The target was a putative peroxiredoxin from Sphingomonadaceae, and the sequence modelled may be only one domain of it: MPDMRGLTVILTGTDPERFHAALSVAAAHAATGASTQIFLEGRAVVLLAERSPAPGDGDRHANGLPTLAEMREEATHLGVRLIACQGGMALAGLVIDALGPNVEAGGLVGLMTRLGDDRLVTL
The binder was a minibinder of 66 residues, built from three helices, and its starting sequence was: MNVREAMMKIIEEADVTDEEREILRQAAENVLRRNEDEIRKGDDKEDTIKKFARVARLLIYLLVGG

Co-folded model of the target and the binder:
């Protein structure tokens, strides 16, 4: 396929609704078979540890749509990789084990070094 | 029924166009390939079948909604 470029999503902030949106965009891209990752920058790493329902999850559940927790789990099966900012973890006092399964630790320099011709978006 | 059969049944029954259905089939094949080891270990287990059925429904959601 000519459009098999990867996608890198940088997620900032701590809004669980934005995390759901980032997972949705990444999952749609990963469904095409292309490399897809979300880098949780800075304080965004706390979203991986806290796992509370997103405000819209009640409406999602009522309409048969994936909640934040469901989207996170199912997106990894589509091929989405989750990367937690090492600096963000240090500032939040979190270790990788606290972030749940299928999370890698990484940094922005490493991300940019491996970026290649990925599409890059920030949410 | 195994994981592949469960996913494909959901896709074949979806209310989508023929072009959309082919996109879903290819996406499901990608999922099956990416998760080959987990599927091989759990293909006859209800929990594994349910998990990948949810993934198939996610694919449909991502195609028609999002």
């Amino acid at each position: 396929m000519p459009d098999m470029r990867g996608l890198t999503v940088i997620l900032t902030g701590t809004d669980p609704e934005r995390f759901h949106a980032a997972l949705s965009v990444a999952a749609a891209h990963a469904a095409t078979g292309a490399s897809t990752q979300i880098f949780l920058e800075g304080r965004a790493v706390v979203l991986l540890a806290e796992r509370s329902p997103a405000p819209g999850d009640g409406d999602r559940h009522a309409n048969g749509l994936p909640t934040l927790a469901e989207m996170r789990e199912e997106a990894t099966h589509l091929g989405v990789r989750l990367i937690a900012c090492q600096g963000g973890m240090a500032l939040a006092g979190l270790v990788i084990d606290a972030l749940g399964p299928n999370v890698e630790a990484g940094g922005l320099v490493g991300l940019m070094t491996r970026l290649g011709d990925d599409r890059l978006v920030t949410l | 029924m195994n994981v592949r059969e469960a996913m494909m049944k959901i896709i074949e029954e979806a209310d989508v166009t023929d072009e959309e259905r082919e996109i879903l089939r290819q996406a499901a094949e990608n999922v099956l390939r990416r998760n080959e080891d987990e599927i091989r270990k759990g293909d006859d287990k209800e929990d594994t079948i349910k998990k990948f059925a949810r993934v198939a429904r996610l694919l449909i959601y991502l195609l028609v909604g999002g």

No experimental measurements were used; the structures and the effects on binding were all computational predictions.

The site on the target was formed mainly by two helical stretches. The first offered small side chains, Ser24, Ala27, Ala28 and Ala31, together with Thr32. The second was more mixed: Glu70, Glu73 and Glu74 gave it negative charge, Met71 and Leu78 gave it greasy surface, and His77 offered an aromatic ring that can also hydrogen-bond. Loop residues Leu65, Pro66 and Gly79 completed the site.

The starting binder met this surface with its second and third helices. On helix 2, binder Ala27 touched target Ala31, Arg34 hydrogen-bonded to the backbone of the target's Gly33 and Leu78, Asn35 hydrogen-bonded to the backbone of His77, and Glu38 hydrogen-bonded to His77. On helix 3, Lys51 and Phe52 lay against His77, Arg54 formed a salt bridge with Glu74, Val55 and Leu59 met Leu78, Leu58 sat among Met71, Glu74 and Leu78, Tyr61 covered Leu65 and Pro66, and Leu62 rested on Ala27 and Ala28.

The first mutant carried Ala27Arg, on the binder's helix 2. With this mutation applied, contact with the target was predicted to strengthen, and the mutant became the best design so far. The original alanine had only a small contact with target Ala31. The arginine kept that contact, extended it to Thr32 and added a hydrogen bond to the backbone of Ala31. Elsewhere, binder Lys51 gained a salt bridge with Glu73, while Tyr61 lost its contact with Pro66. The likely reason for the gain is that a longer, polar side chain could reach more of the target than a methyl group could.

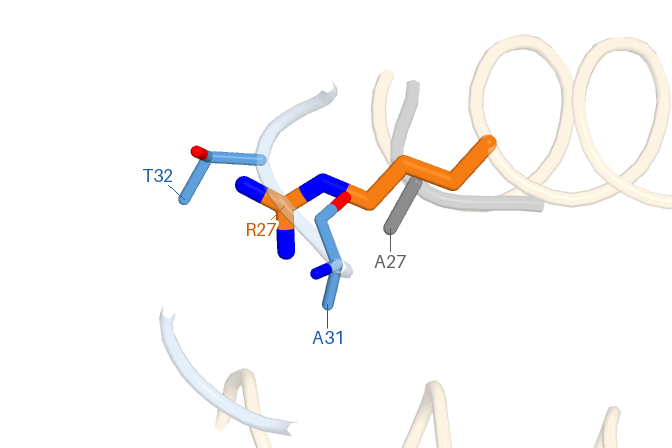
Close-up of Ala27Arg beside target residues Ala31 and Thr32, with the old side chain in gray, the new one in orange and the target's residues in blue. The close-ups each come from a single predicted structure, whose polar contacts are dashed; the text goes by what most predictions agree on, which may be fewer bonds.

The next mutant combined Glu20Gln on helix 2 with Lys51Leu and Phe52Trp on helix 3. As far as binding the target went, the three mutations together were predicted to be beneficial, and they were carried forward. Residue 20 had no steady contact with the target before or after. Leu51 gave up the lysine's salt bridge with Glu73 but still lay against Glu73 and His77, and Trp52 kept the phenylalanine's place against His77. Binder residues Arg34 and Asn35 lost some packing, against Gly79 and His77 respectively. A larger aromatic surface and a greasier neighbour beside the histidine may have outweighed the lost charge pairing, but the three mutations were not separated.

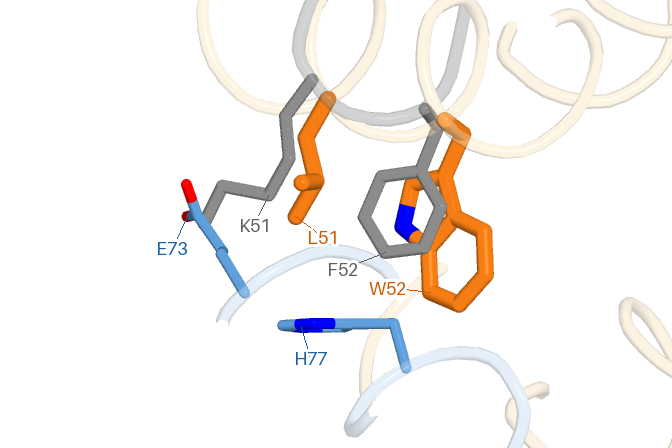
Close-up of Lys51Leu and Phe52Trp beside target residues Glu73 and His77.

Ile49Leu and Val55Ile, both on helix 3, were then introduced together. What they produced, where the target was concerned, was tighter predicted binding, and this mutant became the best design so far. Residue 49 made no steady contact in either form. At position 55, valine had touched Glu74 and Leu78; the isoleucine touched Glu74 and His77. Nearby, binder Val31 gained a contact with Leu78 and Arg54 one with Glu70, while Leu59 lost its contact with target Ala31. The slightly larger side chain at 55 probably filled the site better, though a share for Ile49Leu cannot be excluded.

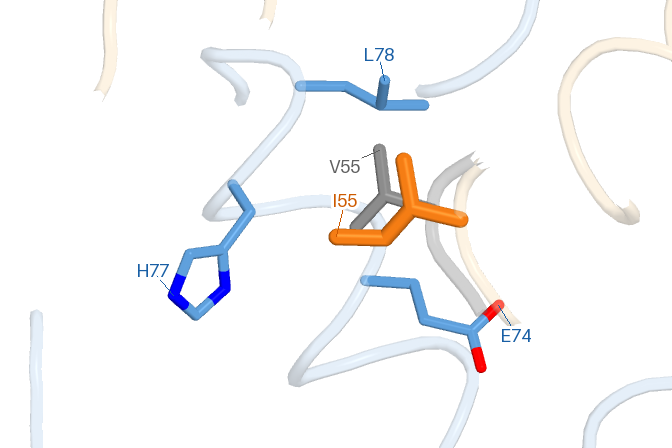
Close-up of Val55Ile beside target residues Glu74, His77 and Leu78.

A triple mutant followed, with Arg34Asn and Glu38Thr on helix 2 and Leu58Met on helix 3. It was predicted to bind the target far worse, and the best design so far was kept. Before the change, Arg34 had rested on Gly79, Glu38 had hydrogen-bonded to His77, and Leu58 had lain against Met71 and Leu78. Afterwards the model no longer placed the binder reliably on the target, so no new contacts could be read. Two of the mutations removed charged side chains, both of them shortened, from the contact surface, which may have contributed, but the loss cannot be assigned to any one of the three.

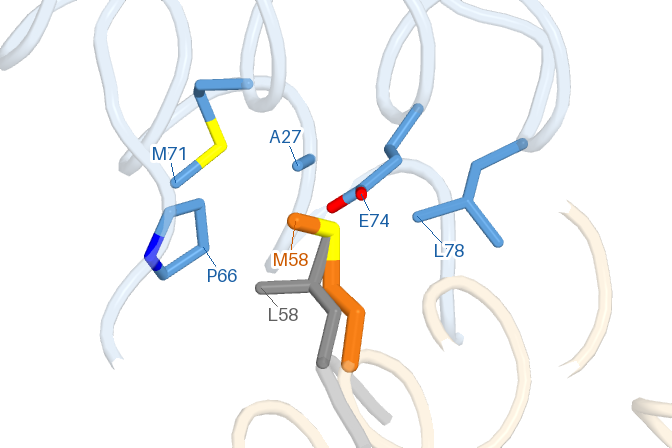
Close-up of Leu58Met beside target residues Ala27, Pro66, Met71, Glu74 and Leu78.

Ala6Tyr, on helix 1, was paired with Val31Ala, on helix 2. This mutant was predicted to bind the target more tightly than the best design so far, and replaced it. Residue 6 had no steady contact with the target as alanine or as tyrosine. At position 31, the valine's contact with Leu78 shrank to a faint touch on His77 and Leu78. The interface contacts therefore do not explain the improvement, and which mutation was responsible remained open.

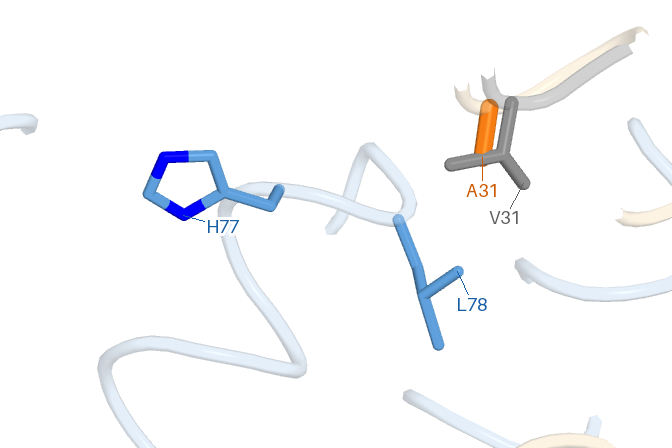
Close-up of Val31Ala beside target residues His77 and Leu78.

Leu58Ile, on helix 3, was tested alone. The mutation was predicted to render the binder less potent at binding the target, and it was not carried forward. Leucine had lain against Met71 and Glu74; isoleucine kept Glu74 but exchanged Met71 for Pro66. Since the two side chains are equally greasy and equal in size, the difference probably lay in shape, with the branch of isoleucine fitting this pocket less well.

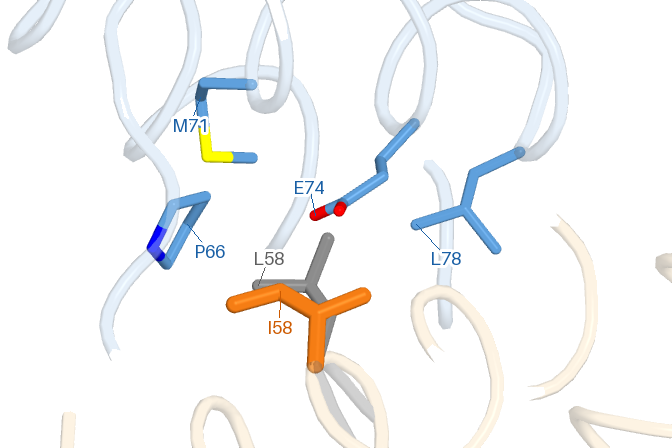
Close-up of Leu58Ile beside target residues Pro66, Met71, Glu74 and Leu78.

The same exchange was made one helical turn further on, as Leu62Ile. With it, contact with the target was predicted to persist essentially unchanged, and the best design so far stayed in place. Both side chains rested on target Ala27 and Ala28. Against these small residues, either greasy shape appeared to serve.

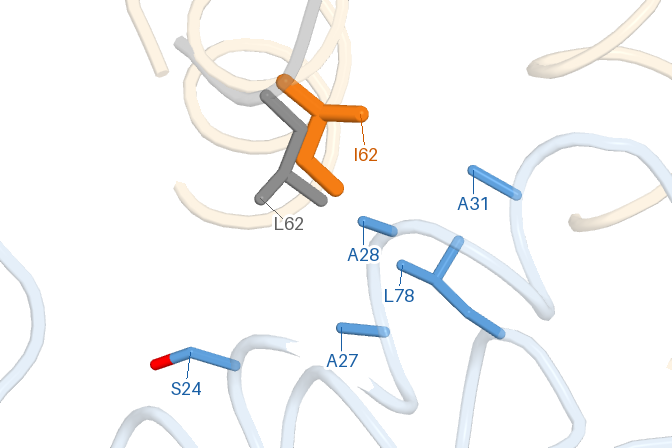
Close-up of Leu62Ile beside target residues Ser24, Ala27, Ala28, Ala31 and Leu78.

Asp15Gly, in a loop, and Glu22Ala, on helix 2, formed the next double mutant. As far as binding the target went, the pair was predicted to be about neutral, and it was not adopted. Neither position had a steady contact with the target before or after, which fits the lack of effect.

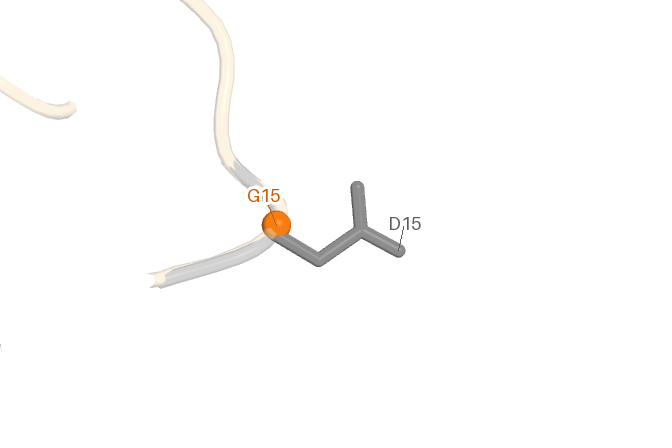
Close-up of Asp15Gly, with no target residue close enough to be drawn.

Another triple mutant joined Ala31Arg and Glu38Leu on helix 2 to Leu62Tyr on helix 3. What it produced, where the target was concerned, was far weaker predicted binding, and the best design so far was retained. Binder Ala31 had only grazed His77 and Leu78, Glu38 had hydrogen-bonded to His77, and Leu62 had rested on target Ala27 and Ala28. None of these contacts could be traced in the mutant, because its predicted placement was unreliable. Leu38 could not have replaced the glutamate's hydrogen bond, and Tyr62 was much bulkier than the leucine, but the three effects were not isolated.

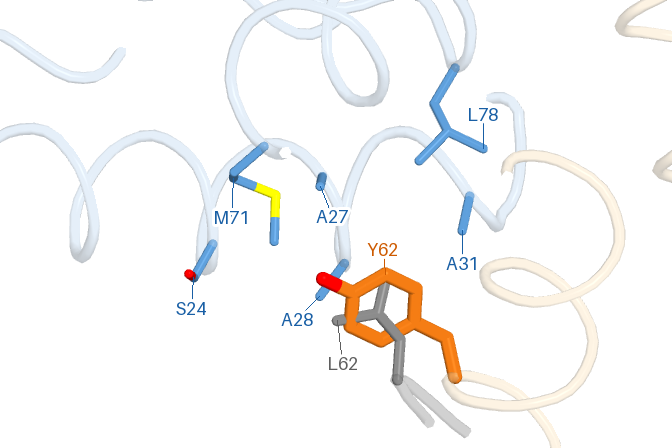
Close-up of Leu62Tyr beside target residues Ser24, Ala27, Ala28, Ala31, Met71 and Leu78.

Glu12Ala, on helix 1, was a single mutation. The mutant was predicted to bind the target about equally well, and the best design so far did not change. Neither the glutamate nor the alanine had a steady contact with the target, so removing this charge cost nothing visible at the interface.

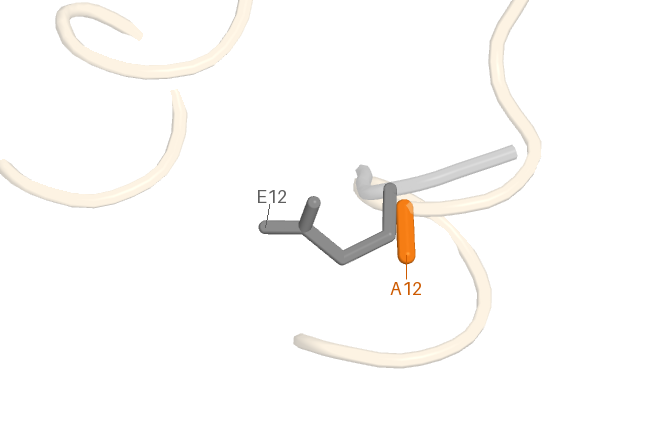
Close-up of Glu12Ala, with no target residue close enough to be drawn.

Lys41Arg, on helix 2, was combined with Lys45Glu, in a loop. This mutant was predicted to bind the target about as tightly as the best design so far, which was kept. The first mutation preserved a positive charge and the second reversed one, yet both positions lacked steady contact with the target throughout.

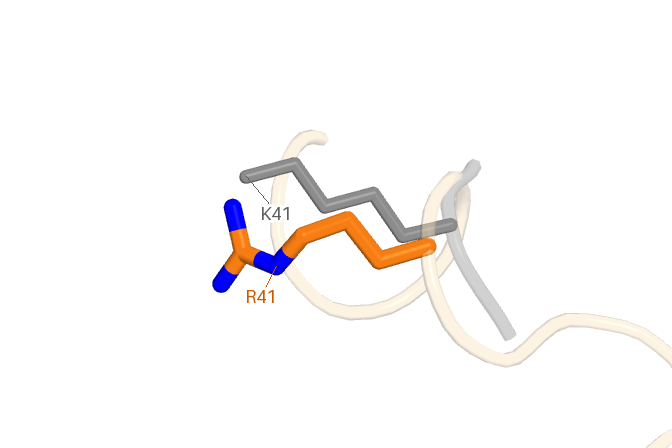
Close-up of Lys41Arg, with no target residue close enough to be drawn.

Ile55Thr returned to the centre of helix 3 as a single mutation. It was predicted to render the binder far less potent at binding the target, and it was rejected. The isoleucine had lain against Glu74 and His77. The threonine hydrogen-bonded to His77 and touched Leu78, but lost the contact with Glu74. The new hydrogen bond evidently did not compensate in the prediction, probably because threonine is smaller and more polar than isoleucine.

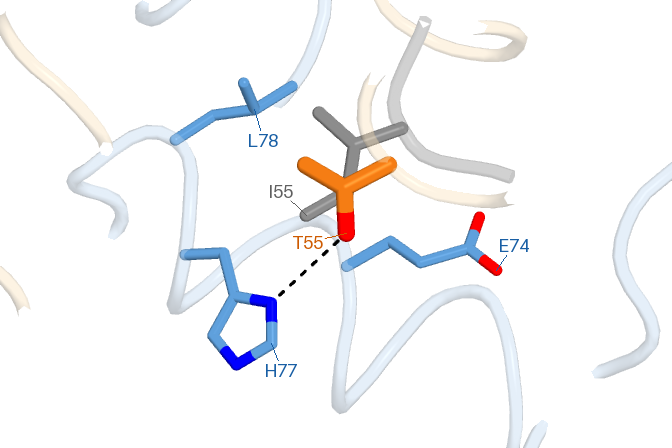
Close-up of Ile55Thr beside target residues Glu74, His77 and Leu78.

Arg27Glu on helix 2 was then joined with Leu51Phe and Ile55Gln on helix 3. With all three applied, contact with the target was predicted to weaken greatly, and the best design so far stood. Arg27 had rested on target Ala31, Leu51 on Glu73 and His77, and Ile55 on Glu74 and His77; the mutant's placement was too uncertain for any replacement contacts to be read. Putting a polar glutamine where isoleucine had been may have hurt, in keeping with the threonine result, but the other two mutations may have contributed as well.

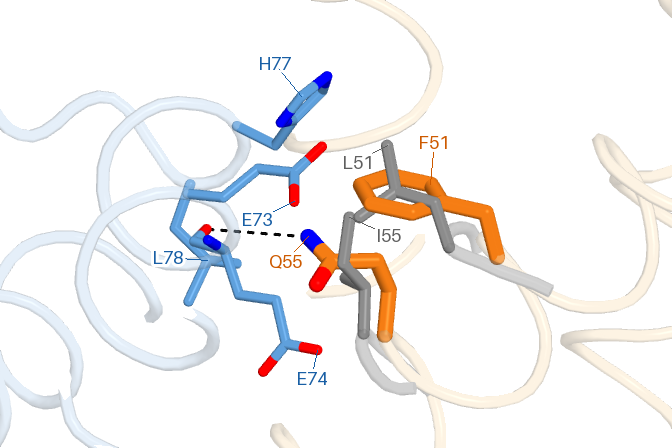
Close-up of Leu51Phe and Ile55Gln beside target residues Glu73, Glu74, His77 and Leu78.

Glu38Lys, on helix 2, was paired with Tyr61Glu, on helix 3. As far as binding the target went, the pair was predicted to be strongly detrimental, and it was discarded. Glu38 had hydrogen-bonded to His77, whereas Lys38 made only marginal contact with His77 and Asn102. Glu61 still lay against Leu65, as the tyrosine had. The lost hydrogen bond and the charge set against a greasy leucine are both plausible causes, and the pair does not separate them.

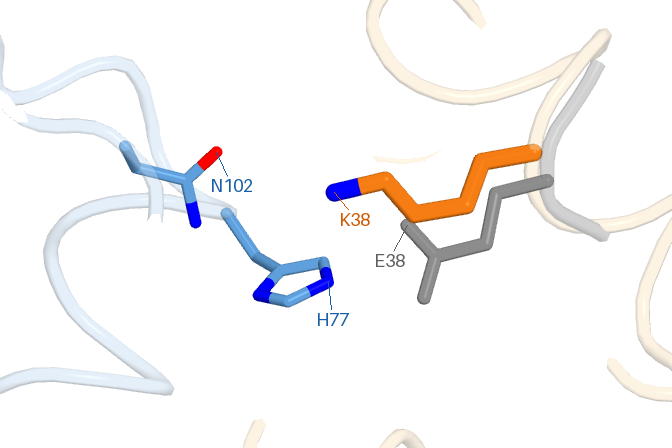
Close-up of Glu38Lys beside target residues His77 and Asn102.

Asp15Gly and Glu22Ala were tried again, now with Glu46Pro on helix 3. What the three produced, where the target was concerned, was essentially unaltered predicted binding, and the best design so far remained. All three positions were without steady target contact in both forms. Proline can disturb a helix, but no such cost appeared in the prediction here.

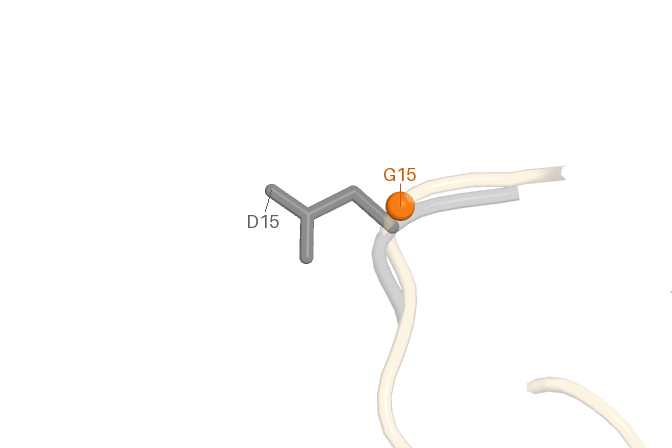
Close-up of Asp15Gly in the mutant that also carried Glu22Ala and Glu46Pro, with no target residue close enough to be drawn.

Arg25Glu on helix 2 was combined with Ala53Gly and Gly65His on helix 3. This mutant was predicted to bind the target about equally well, and it was not carried forward. None of the three residues had a steady contact with the target, before or after, so even the reversal of charge at position 25 left the interface without an evident change.

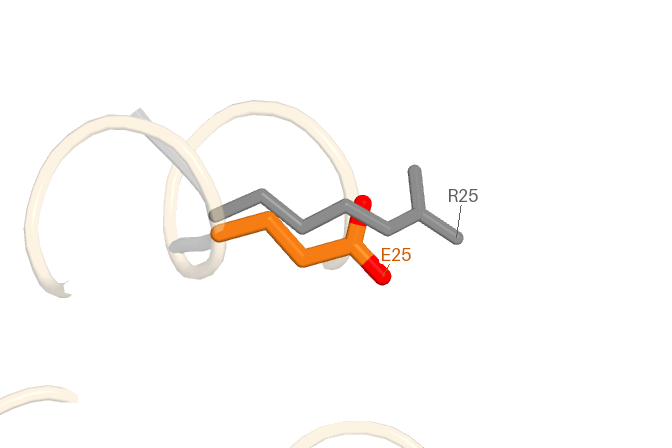
Close-up of Arg25Glu, with no target residue close enough to be drawn.

The overall best was therefore the mutant that had added Ala6Tyr and Val31Ala to the earlier accepted mutations, and it was predicted to bind far better than the starting design: MNVREYMMKIIEEADVTDEQREILRQRAENALRRNEDEIRKGDDKEDTLKLWARIARLLIYLLVGG

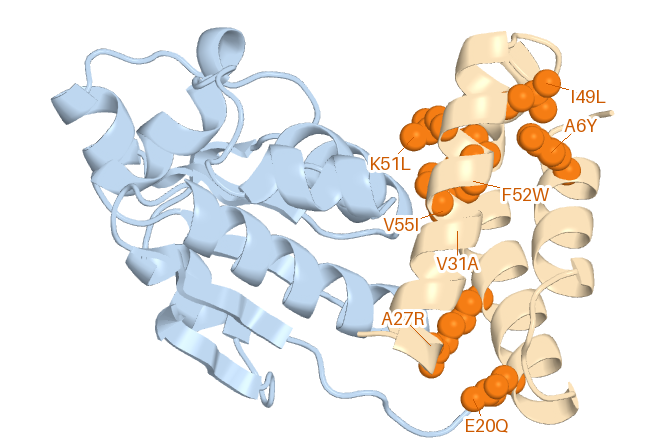
The whole final complex, with the target in pale blue, the binder in pale orange and the side chains that differ from the start shown as orange spheres.

Taken together, the predictions favored a binder that met this target with a greasy strip on helix 3, flanked by polar and charged side chains. Position 55 wanted a greasy side chain of isoleucine's size: threonine alone was far worse, and glutamine appeared only in a failed combination. Position 58 favored leucine, since isoleucine alone was worse and methionine occurred in a triple mutant that failed. Position 62, facing the target's small alanines, accepted leucine or isoleucine; tyrosine there was seen only in a failed combination. Leucine at 51 and tryptophan at 52 suited the surface around His77, although they arrived together.

Around that strip, arginine at 27 was favored over alanine, and Arg54, never varied, paired with the target's Glu73 and Glu74 in the final model. Glu38 is best kept for its hydrogen bond to His77: threonine, leucine and lysine each accompanied a large predicted loss, though always alongside other mutations. Arg34 and Tyr61 also merit caution, for each was replaced only in a mutant that failed. Asn35, also never varied, held the backbone of His77. What to avoid, then, is polar substitution in the greasy strip and casual change at the polar contacts. Positions without steady contact, such as 12, 15, 22, 25, 41, 45, 46, 53 and 65, tolerated the changes tried, and so offered freedom but no predicted gain.